Fitting a nanobody to the thioesterase YbgC

A lone tryptophan lies on a strand of the acyl-CoA thioester hydrolase YbgC from Gammaproteobacteria, in a surface that mixes charged and greasy side chains. A nanobody was modelled against this surface. All structures and binding outcomes described here were predicted, and none was measured.

Target sequence: MPESLAEFRLPIRVYVEDTDAGGIVFYANYLKYMERARTELMRSLGFDKPALFDDMQFVVSQVSLKYHSPAILDDQISVTAVLSKASRVTFEMTQHVFRGDELLVEGWVKVACINSTSKRPQGMPKPMFNALTENFNQQA

Starting nanobody: QVQLVESGGGLVQAEGSLRLSCLVSGDYFDGNPMGWYRQAPGKQREFVARISSFGFPLYADSVRGRFTISKDNSKKTLYLQMGSLQPEDTAVYYCRLYSYSGYWGQGTQVTVSS

This is the structural model for those sequences.
């Protein structure tokens, strides 16, 4: 069974621009897919990009990827985003790339919330933090 | 070759608890996610829980707050601690290792009586 009921998923078609000469996705492009999934998760919670950038900025501070199998040209993949840990000023997500039920890539990302001008840590607005952590809190 | 062997199932009263174990043997790489699925008679196999290779769990809505997934890499064993069991939790429970197309155990029966 798909895990879609437990986690946010973004469908992506692999186009030729994403692949190398051998027809597989260039390894760094998974970071772009994962960023899109995080962006669309926040949109689904009611927070589009203009609202995010008025005085706060999300910055990736760490990322780790494990590559199990490649996505190839014309694949339909699902890119997930699941909150793993959160505070008002940072959050960590686990992200997976699936082709059907097959796991292709596993990722972990740590994101810091900073003031756009000072570049110092800044807490998420409370409505944003609450929306982001609503499903996560059920695991506690 | 990788083999997954579940154990710990059985008959339990409603509101009871069980702990399932899944022993992994063979050419095992502990850098993979692992999970639990279940299948009730006449129904499709459904997701229960997954633990990432980074140690972070994900639960189906129906079990969140009642079940806890964990992994002991030194014993090559995945666990599912099941609490507050209800009759609708009755199913065969399968362990999964997320490597390539995936590996599955043979399953262990859990029966919850009212």
């Amino acid at each position: 069974m798909p895990e879609s009921l437990a986690e946010f998923r973004l469908p992506i078609r692999v186009y030729v621009e994403d692949t190398d000469a051998g027809g597989i996705v260039f390894y760094a492009n998974y970071l772009k897919y994962m960023e899109r999934a995080r962006t669309e998760l926040m949109r689904s919670l009611g927070f589009d990009k203009p609202a995010l950038f008025d005085d706060m900025q999300f910055v990736v501070s760490q990322v780790s990827l494990k590559y199990h199998s490649p996505a190839i040209l014309d694949d339909q993949i699902s890119v997930t985003a699941v909150l793993s840990k959160a505070s008002r000023v940072t959050f960590e997500m686990t992200q997976h790339v699936f082709r059907g039920d097959e796991l292709l890539v596993e990722g972990w990302v740590k994101v810091a919330c900073i003031n756009s001008t000072s570049k110092r840590p800044q807490g998420m607005p409370k409505p944003m933090f609450n929306a982001l952590t609503e499903n996560f809190n059920q695991q506690a | 070759q990788v083999q997954l062997v579940e154990s710990g199932g059985g008959l339990v009263q409603a509101e009871g608890s069980l702990r399932l174990s899944c022993l992994v043997s063979g050419d095992y790489f502990d850098g993979n996610p692992m999970g639990w699925y279940r299948q009730a008679p006449g129904k499709q196999r459904e997701f229960v829980a997954r633990i990432s290779s980074f140690g972070f769990p994900l639960y189906a809505d129906s079990v969140r707050g009642r079940f806890t997934i964990s992994k002991d890499n030194s014993k090559k064993t995945l666990y599912l601690q099941m609490g507050s069991l209800q009759p609708e939790d009755t199913a065969v429970y399968y362990c999964r290792l997320y490597s390539y197309s995936g590996y599955w155990g043979q399953g262990t029966q859990v029966t919850v009586s009212s």

Numbering runs sequentially along each chain and follows no antibody scheme. Initially, the binder's CDR2 placed Phe54 against target Trp108, Ser53 between target Lys66 and Glu106, and Arg50 opposite target Glu3 and Glu7, with CDR1 and CDR3 lying alongside. Each design was compared with the reference, the best sequence up to that point.

The first design combined p.Asn32Ser in CDR1 with p.Tyr98Val in CDR3 and was predicted to be a worse binder. Asn32 had hydrogen-bonded to target His68, whereas the shorter serine found no stable partner. Tyr98 had covered target Phe98 and Leu103, but valine reached only Leu103. Either loss could have mattered, and a new contact between binder Pro57 and target Gln138 did not compensate.

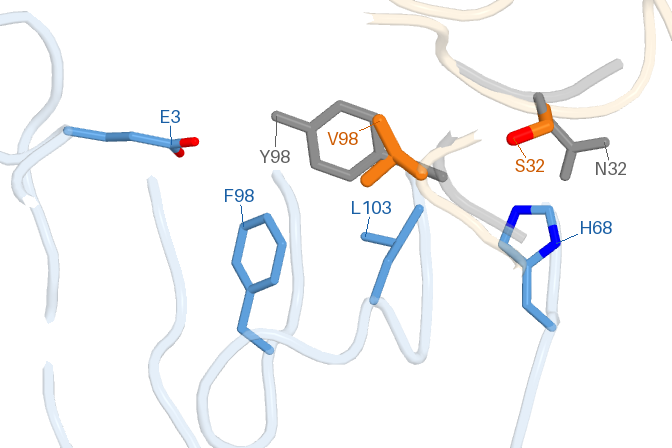
The p.Tyr98Val and p.Asn32Ser substitutions near target Glu3, His68, Phe98 and Leu103, with old side chains gray, new ones orange and target residues blue. Throughout, dashed lines are the polar contacts of just the one model drawn; only those that persist from model to model count as bonds in the text.

With p.Ser101Arg in CDR3, predicted binding was about the same. Serine had only grazed target Glu102, and arginine formed no lasting contact despite its complementary charge. A nearby opposite charge does not guarantee a salt bridge, and the reference was retained.

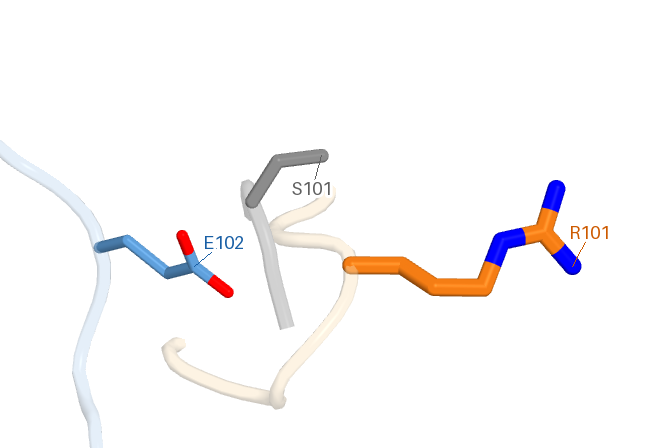
The p.Ser101Arg substitution beside target Glu102.

Modelling placed p.Pro33Ala in CDR1, together with p.Pro57Thr in CDR2, far below the reference. No reliable binding arrangement emerged. Pro33 had rested on target Leu103 and Glu106, while Pro57 had merely brushed target Gln139. Proline also restricts the backbone, so either substitution might have loosened a loop.

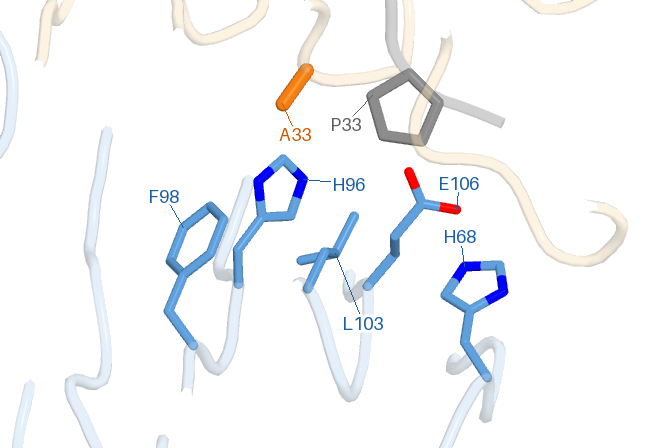
The p.Pro33Ala substitution near target His68, His96, Phe98, Leu103 and Glu106.

When the binder carried p.Ser53Asn alone, its computed affinity fell sharply. Ser53 had hydrogen-bonded to target Lys66 and Glu106, reaching the latter through its backbone as well. With asparagine, the complex could not be modelled with confidence. Polarity alone was evidently insufficient, and the site probably suited the short reach of a serine hydroxyl.

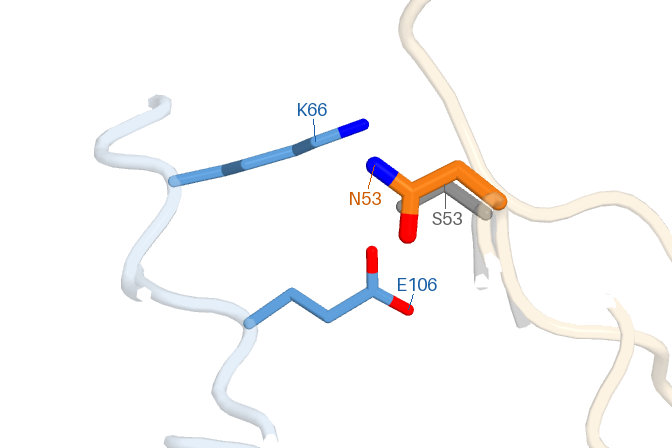
The p.Ser53Asn variant laid onto the earlier pose, beside target Lys66 and Glu106.

There was reason to expect that p.Gly31Glu in CDR1 and p.Arg96Tyr in CDR3 together weakened binding. Glutamate, like glycine, only skimmed target Lys66 and His68, and it also grazed Glu106. Tyrosine lost the hydrogen bond from Arg96 to the backbone of target Asp101. That loss was a plausible cause, although it was not isolated, and new packing of binder Tyr100 on target Glu102 did not offset the pair's cost.

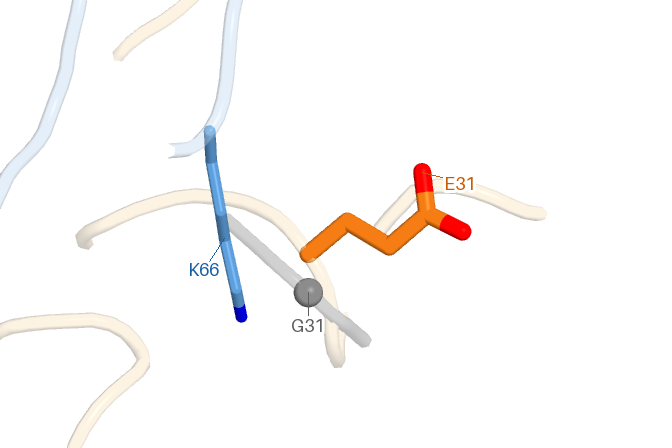
The p.Gly31Glu substitution near target Lys66.

With p.Ser53Thr and p.Pro57Glu, both in CDR2, the nanobody was expected to bind far worse. The model offered no dependable placement. Threonine keeps a hydroxyl, but its extra methyl group might have crowded the space by target Lys66 and Glu106. Replacing Pro57, at the fringe near target Gln139, could also have contributed.

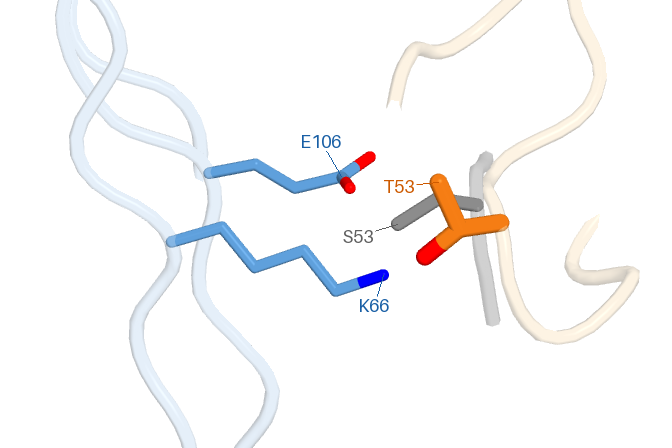
The p.Ser53Thr variant laid onto the earlier pose, beside target Lys66 and Glu106.

The CDR2 substitution p.Tyr59Lys gave a probably better binder in the models. Tyrosine had simply leaned on target Gln139. Lysine kept that packing and hydrogen-bonded to the Gln139 backbone, while its own backbone bonded to target Ser4 and Gln139. A flexible donor appeared to suit the end of this target helix, and the design became the reference.

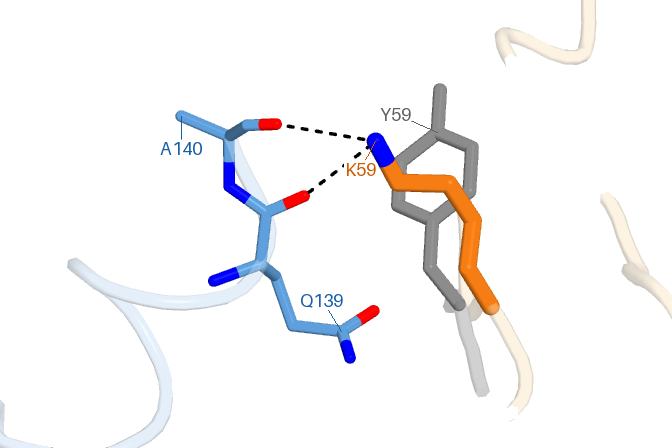
The p.Tyr59Lys substitution beside target Gln139 and Ala140.

With p.Pro33Ser and p.Leu58Ile applied, predicted binding was greatly reduced. No trustworthy complex was obtained. Serine lacked the ring that had lain on target Leu103 and Glu106. In CDR2, Leu58 had packed against target Ser4, Glu7 and Val82, and isoleucine branches closer to the backbone, which might have spoiled that fit. The two effects could not be separated.

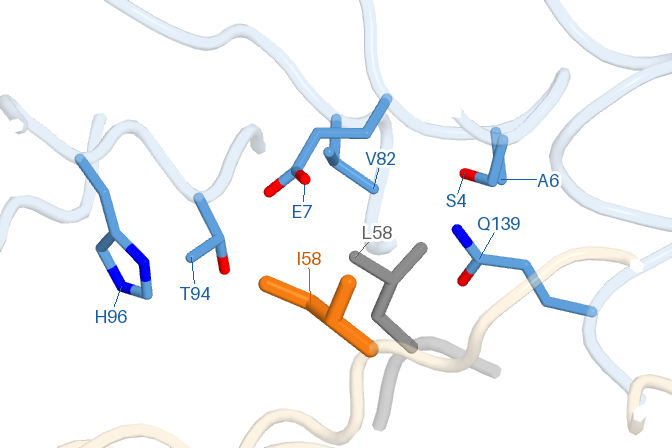
The p.Leu58Ile substitution among target Ser4, Ala6, Glu7, Val82, Thr94, His96 and Gln139.

On its own, p.Pro33Arg ranked far below the reference in predicted binding. Arginine might in principle have paired with target Glu106, yet the nanobody found no convincing position. Since nothing else had changed, the result pointed to proline itself, probably for its compact fit against target Leu103 and Glu106, its hold on the loop, or both.

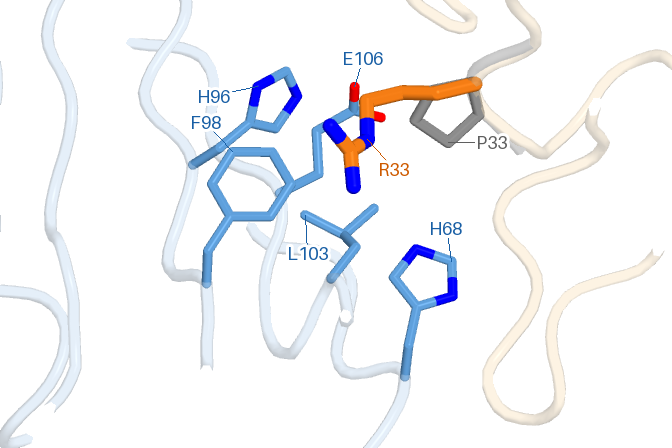
The p.Pro33Arg variant laid onto the earlier pose, near target His68, His96, Phe98, Leu103 and Glu106.

Once the binder carried p.Asn32Tyr and p.Ser99Gln, its computed affinity rose. Tyrosine exchanged the hydrogen bond to target His68 for packing, while CDR3 position 99 made no steady contact before or after. The nanobody also shifted. Its Leu58 met target Ala6 and its Arg64 met target Asn135, while the Lys59 backbone bonds and a bond from binder Asp61 to target Ser4 disappeared. Aromatic packing was a plausible but unproven explanation. Both substitutions were carried forward.

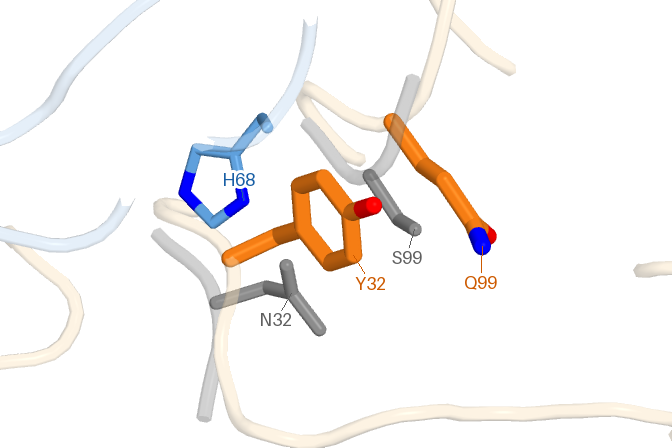
The p.Asn32Tyr and p.Ser99Gln substitutions, shown with target His68.

The pair p.Gly31Asp and p.Phe54Arg was expected to make binding stronger. Glycine's glancing contacts gave way to a hydrogen bond from the Asp31 backbone to target His68. Phe54 had spread across target Ser64, Lys66, Glu106, Gly107 and Trp108. Arginine kept the packing on Trp108 and hydrogen-bonded to Ser64, as suits a flat, charged group that can lie against a ring while donating bonds. Binder Pro33 gained target His96 and Lys59 recovered its backbone bond to target Gln139, although binder Phe56 left Trp108. Neither substitution could be credited alone, and both entered the reference.

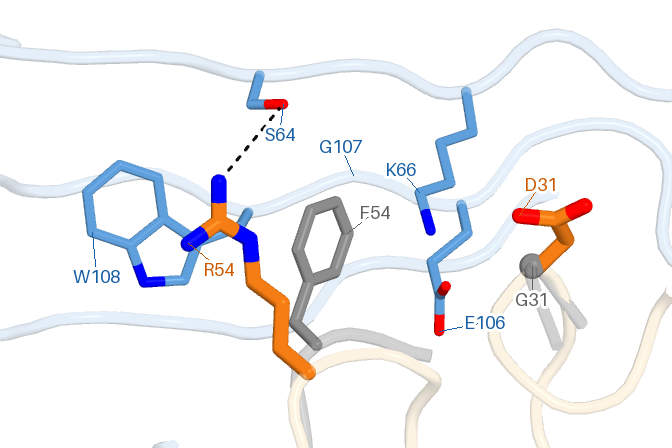
The p.Phe54Arg and p.Gly31Asp substitutions near target Ser64, Lys66, Glu106, Gly107 and Trp108.

A design with p.Tyr32Asn and p.Pro33Ala was predicted to bind much less well. Asparagine scarcely reached target His68, while alanine lost target His96 and only brushed Leu103 and Glu106. Farther away, the binder's framework lost its hydrogen bonds to target Met1, suggesting that changes in CDR1 had altered the seating of the whole domain.

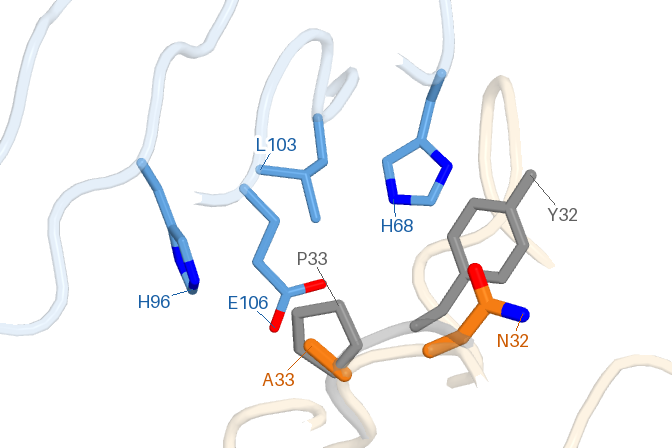
The p.Pro33Ala and p.Tyr32Asn substitutions near target His68, His96, Leu103 and Glu106.

Combining p.Ser53Gly with p.Pro57Ile gave a probably much worse binder, according to the prediction. The complex was left without a credible arrangement. Glycine cannot crowd a site, but it has no hydroxyl for target Lys66 and Glu106. Position 53 thus seemed to need both small size and hydrogen bonding, though the loss of Pro57 again clouded the inference.

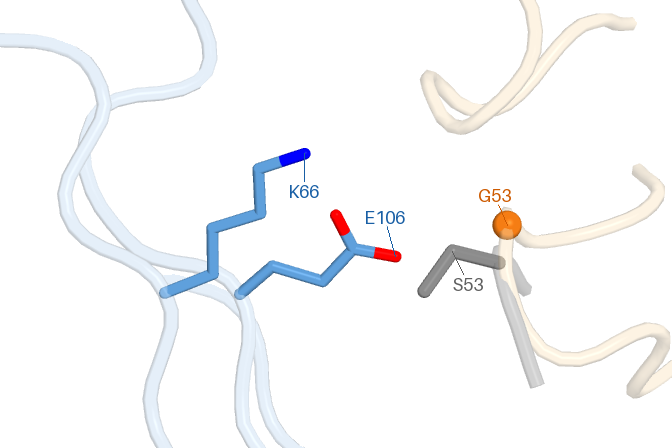
The p.Ser53Gly substitution beside target Lys66 and Glu106.

With p.Asp30Lys in CDR1 and p.Arg54Gly applied, modelled binding was reduced. Position 30 only grazed target Lys66 with either charge. Glycine gave up both the bond to target Ser64 and the packing on Trp108, making it the likelier cause. Binder Phe56 returned to Trp108, perhaps softening the loss.

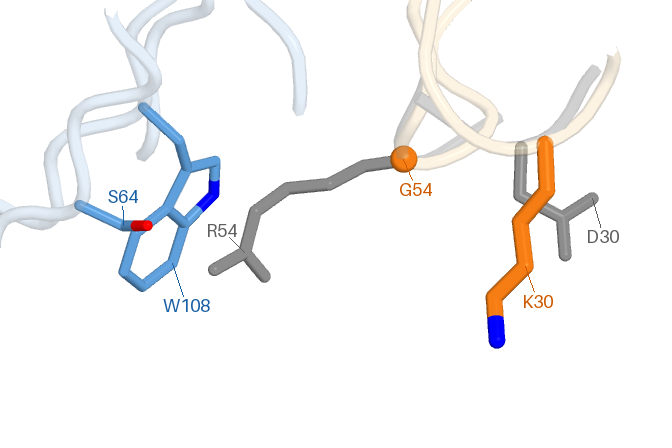
The p.Arg54Gly and p.Asp30Lys substitutions, shown with target Ser64 and Trp108.

The calculations put p.Pro33Leu with p.Leu58Val far below the reference. They yielded no reliable fit. Leucine is hydrophobic but cannot reproduce the ring that had nestled against target His96, Leu103 and Glu106. Valine also shortened the side chain that had met target Ala6 and Glu7, so the cause remained ambiguous.

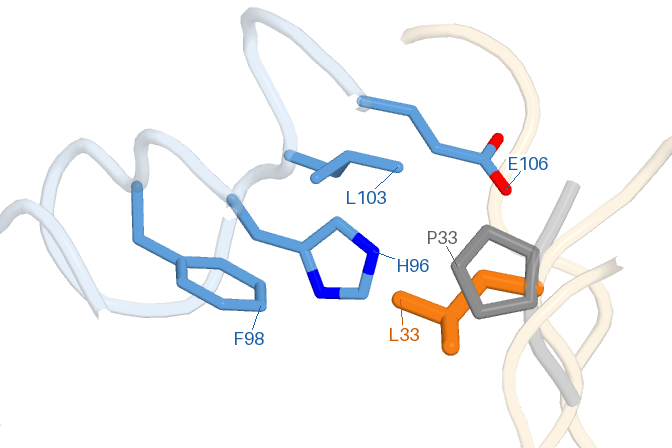
The p.Pro33Leu substitution near target His96, Phe98, Leu103 and Glu106.

When the binder carried the reversions p.Tyr32Asn and p.Lys59Tyr, its predicted affinity fell. Asparagine regained its hydrogen bond to target His68, but tyrosine lost the hold on target Gln139 and barely reached Ala6. Binder Arg54 also lost its bond to target Ser64, and a new salt bridge from binder Asp31 to target Lys66 did not make up the deficit. The decline was milder than when p.Tyr32Asn accompanied p.Pro33Ala, consistent with the importance of that proline.

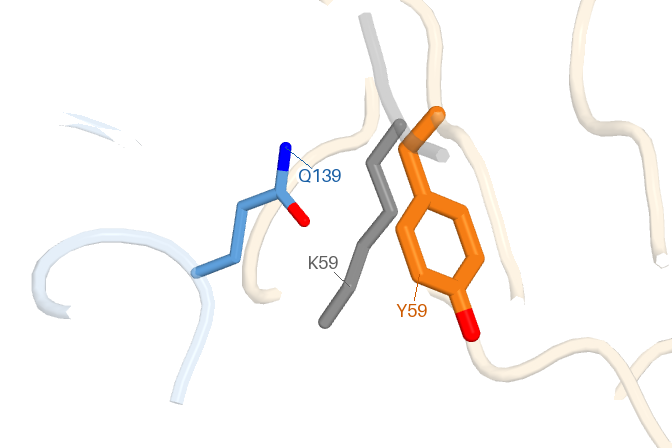
The p.Lys59Tyr substitution beside target Gln139.

The best design overall therefore carried p.Gly31Asp, p.Asn32Tyr, p.Phe54Arg, p.Tyr59Lys and p.Ser99Gln. It had a confidently modelled interface and was predicted to bind far better than the starting nanobody.

Final nanobody: QVQLVESGGGLVQAEGSLRLSCLVSGDYFDDYPMGWYRQAPGKQREFVARISSRGFPLKADSVRGRFTISKDNSKKTLYLQMGSLQPEDTAVYYCRLYQYSGYWGQGTQVTVSS

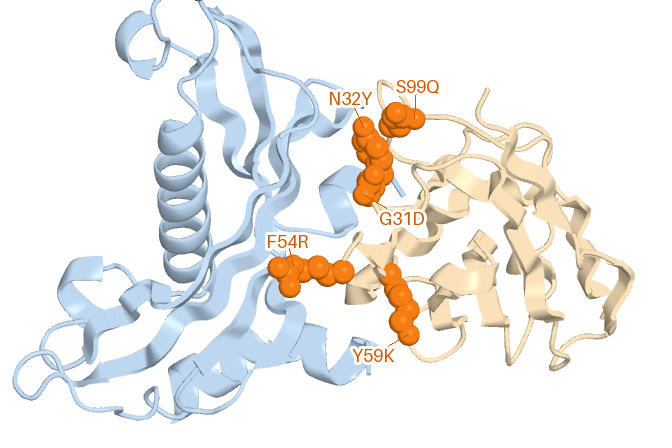
The whole final complex, with the target pale blue, the binder pale orange and side chains that differ from the start as orange spheres.

The predictions favored a closely fitted core, with binder Pro33 against target His96, Leu103 and Glu106, and binder Ser53 bonding to target Lys66 and Glu106. Around it, they favored a flexible lysine at position 59 for target Gln139. Within paired substitutions, they also favored tyrosine at 32 and aspartate at 31 beside target His68, and arginine at 54 for target Trp108 and Ser64. The binder's Arg50 and Arg96 supplied positive charge for the target's acidic N-terminal region, while its Tyr98 covered target Phe98 and Leu103.

The clearest changes to avoid were replacements of Pro33 or Ser53, since every design containing one had far weaker predicted binding. Replacing Pro57, Leu58 or Arg96, or shrinking position 54 or 98, was also disfavored, though only in combination with other changes. Added charge that found no steady partner, as at binder position 101, brought no predicted benefit.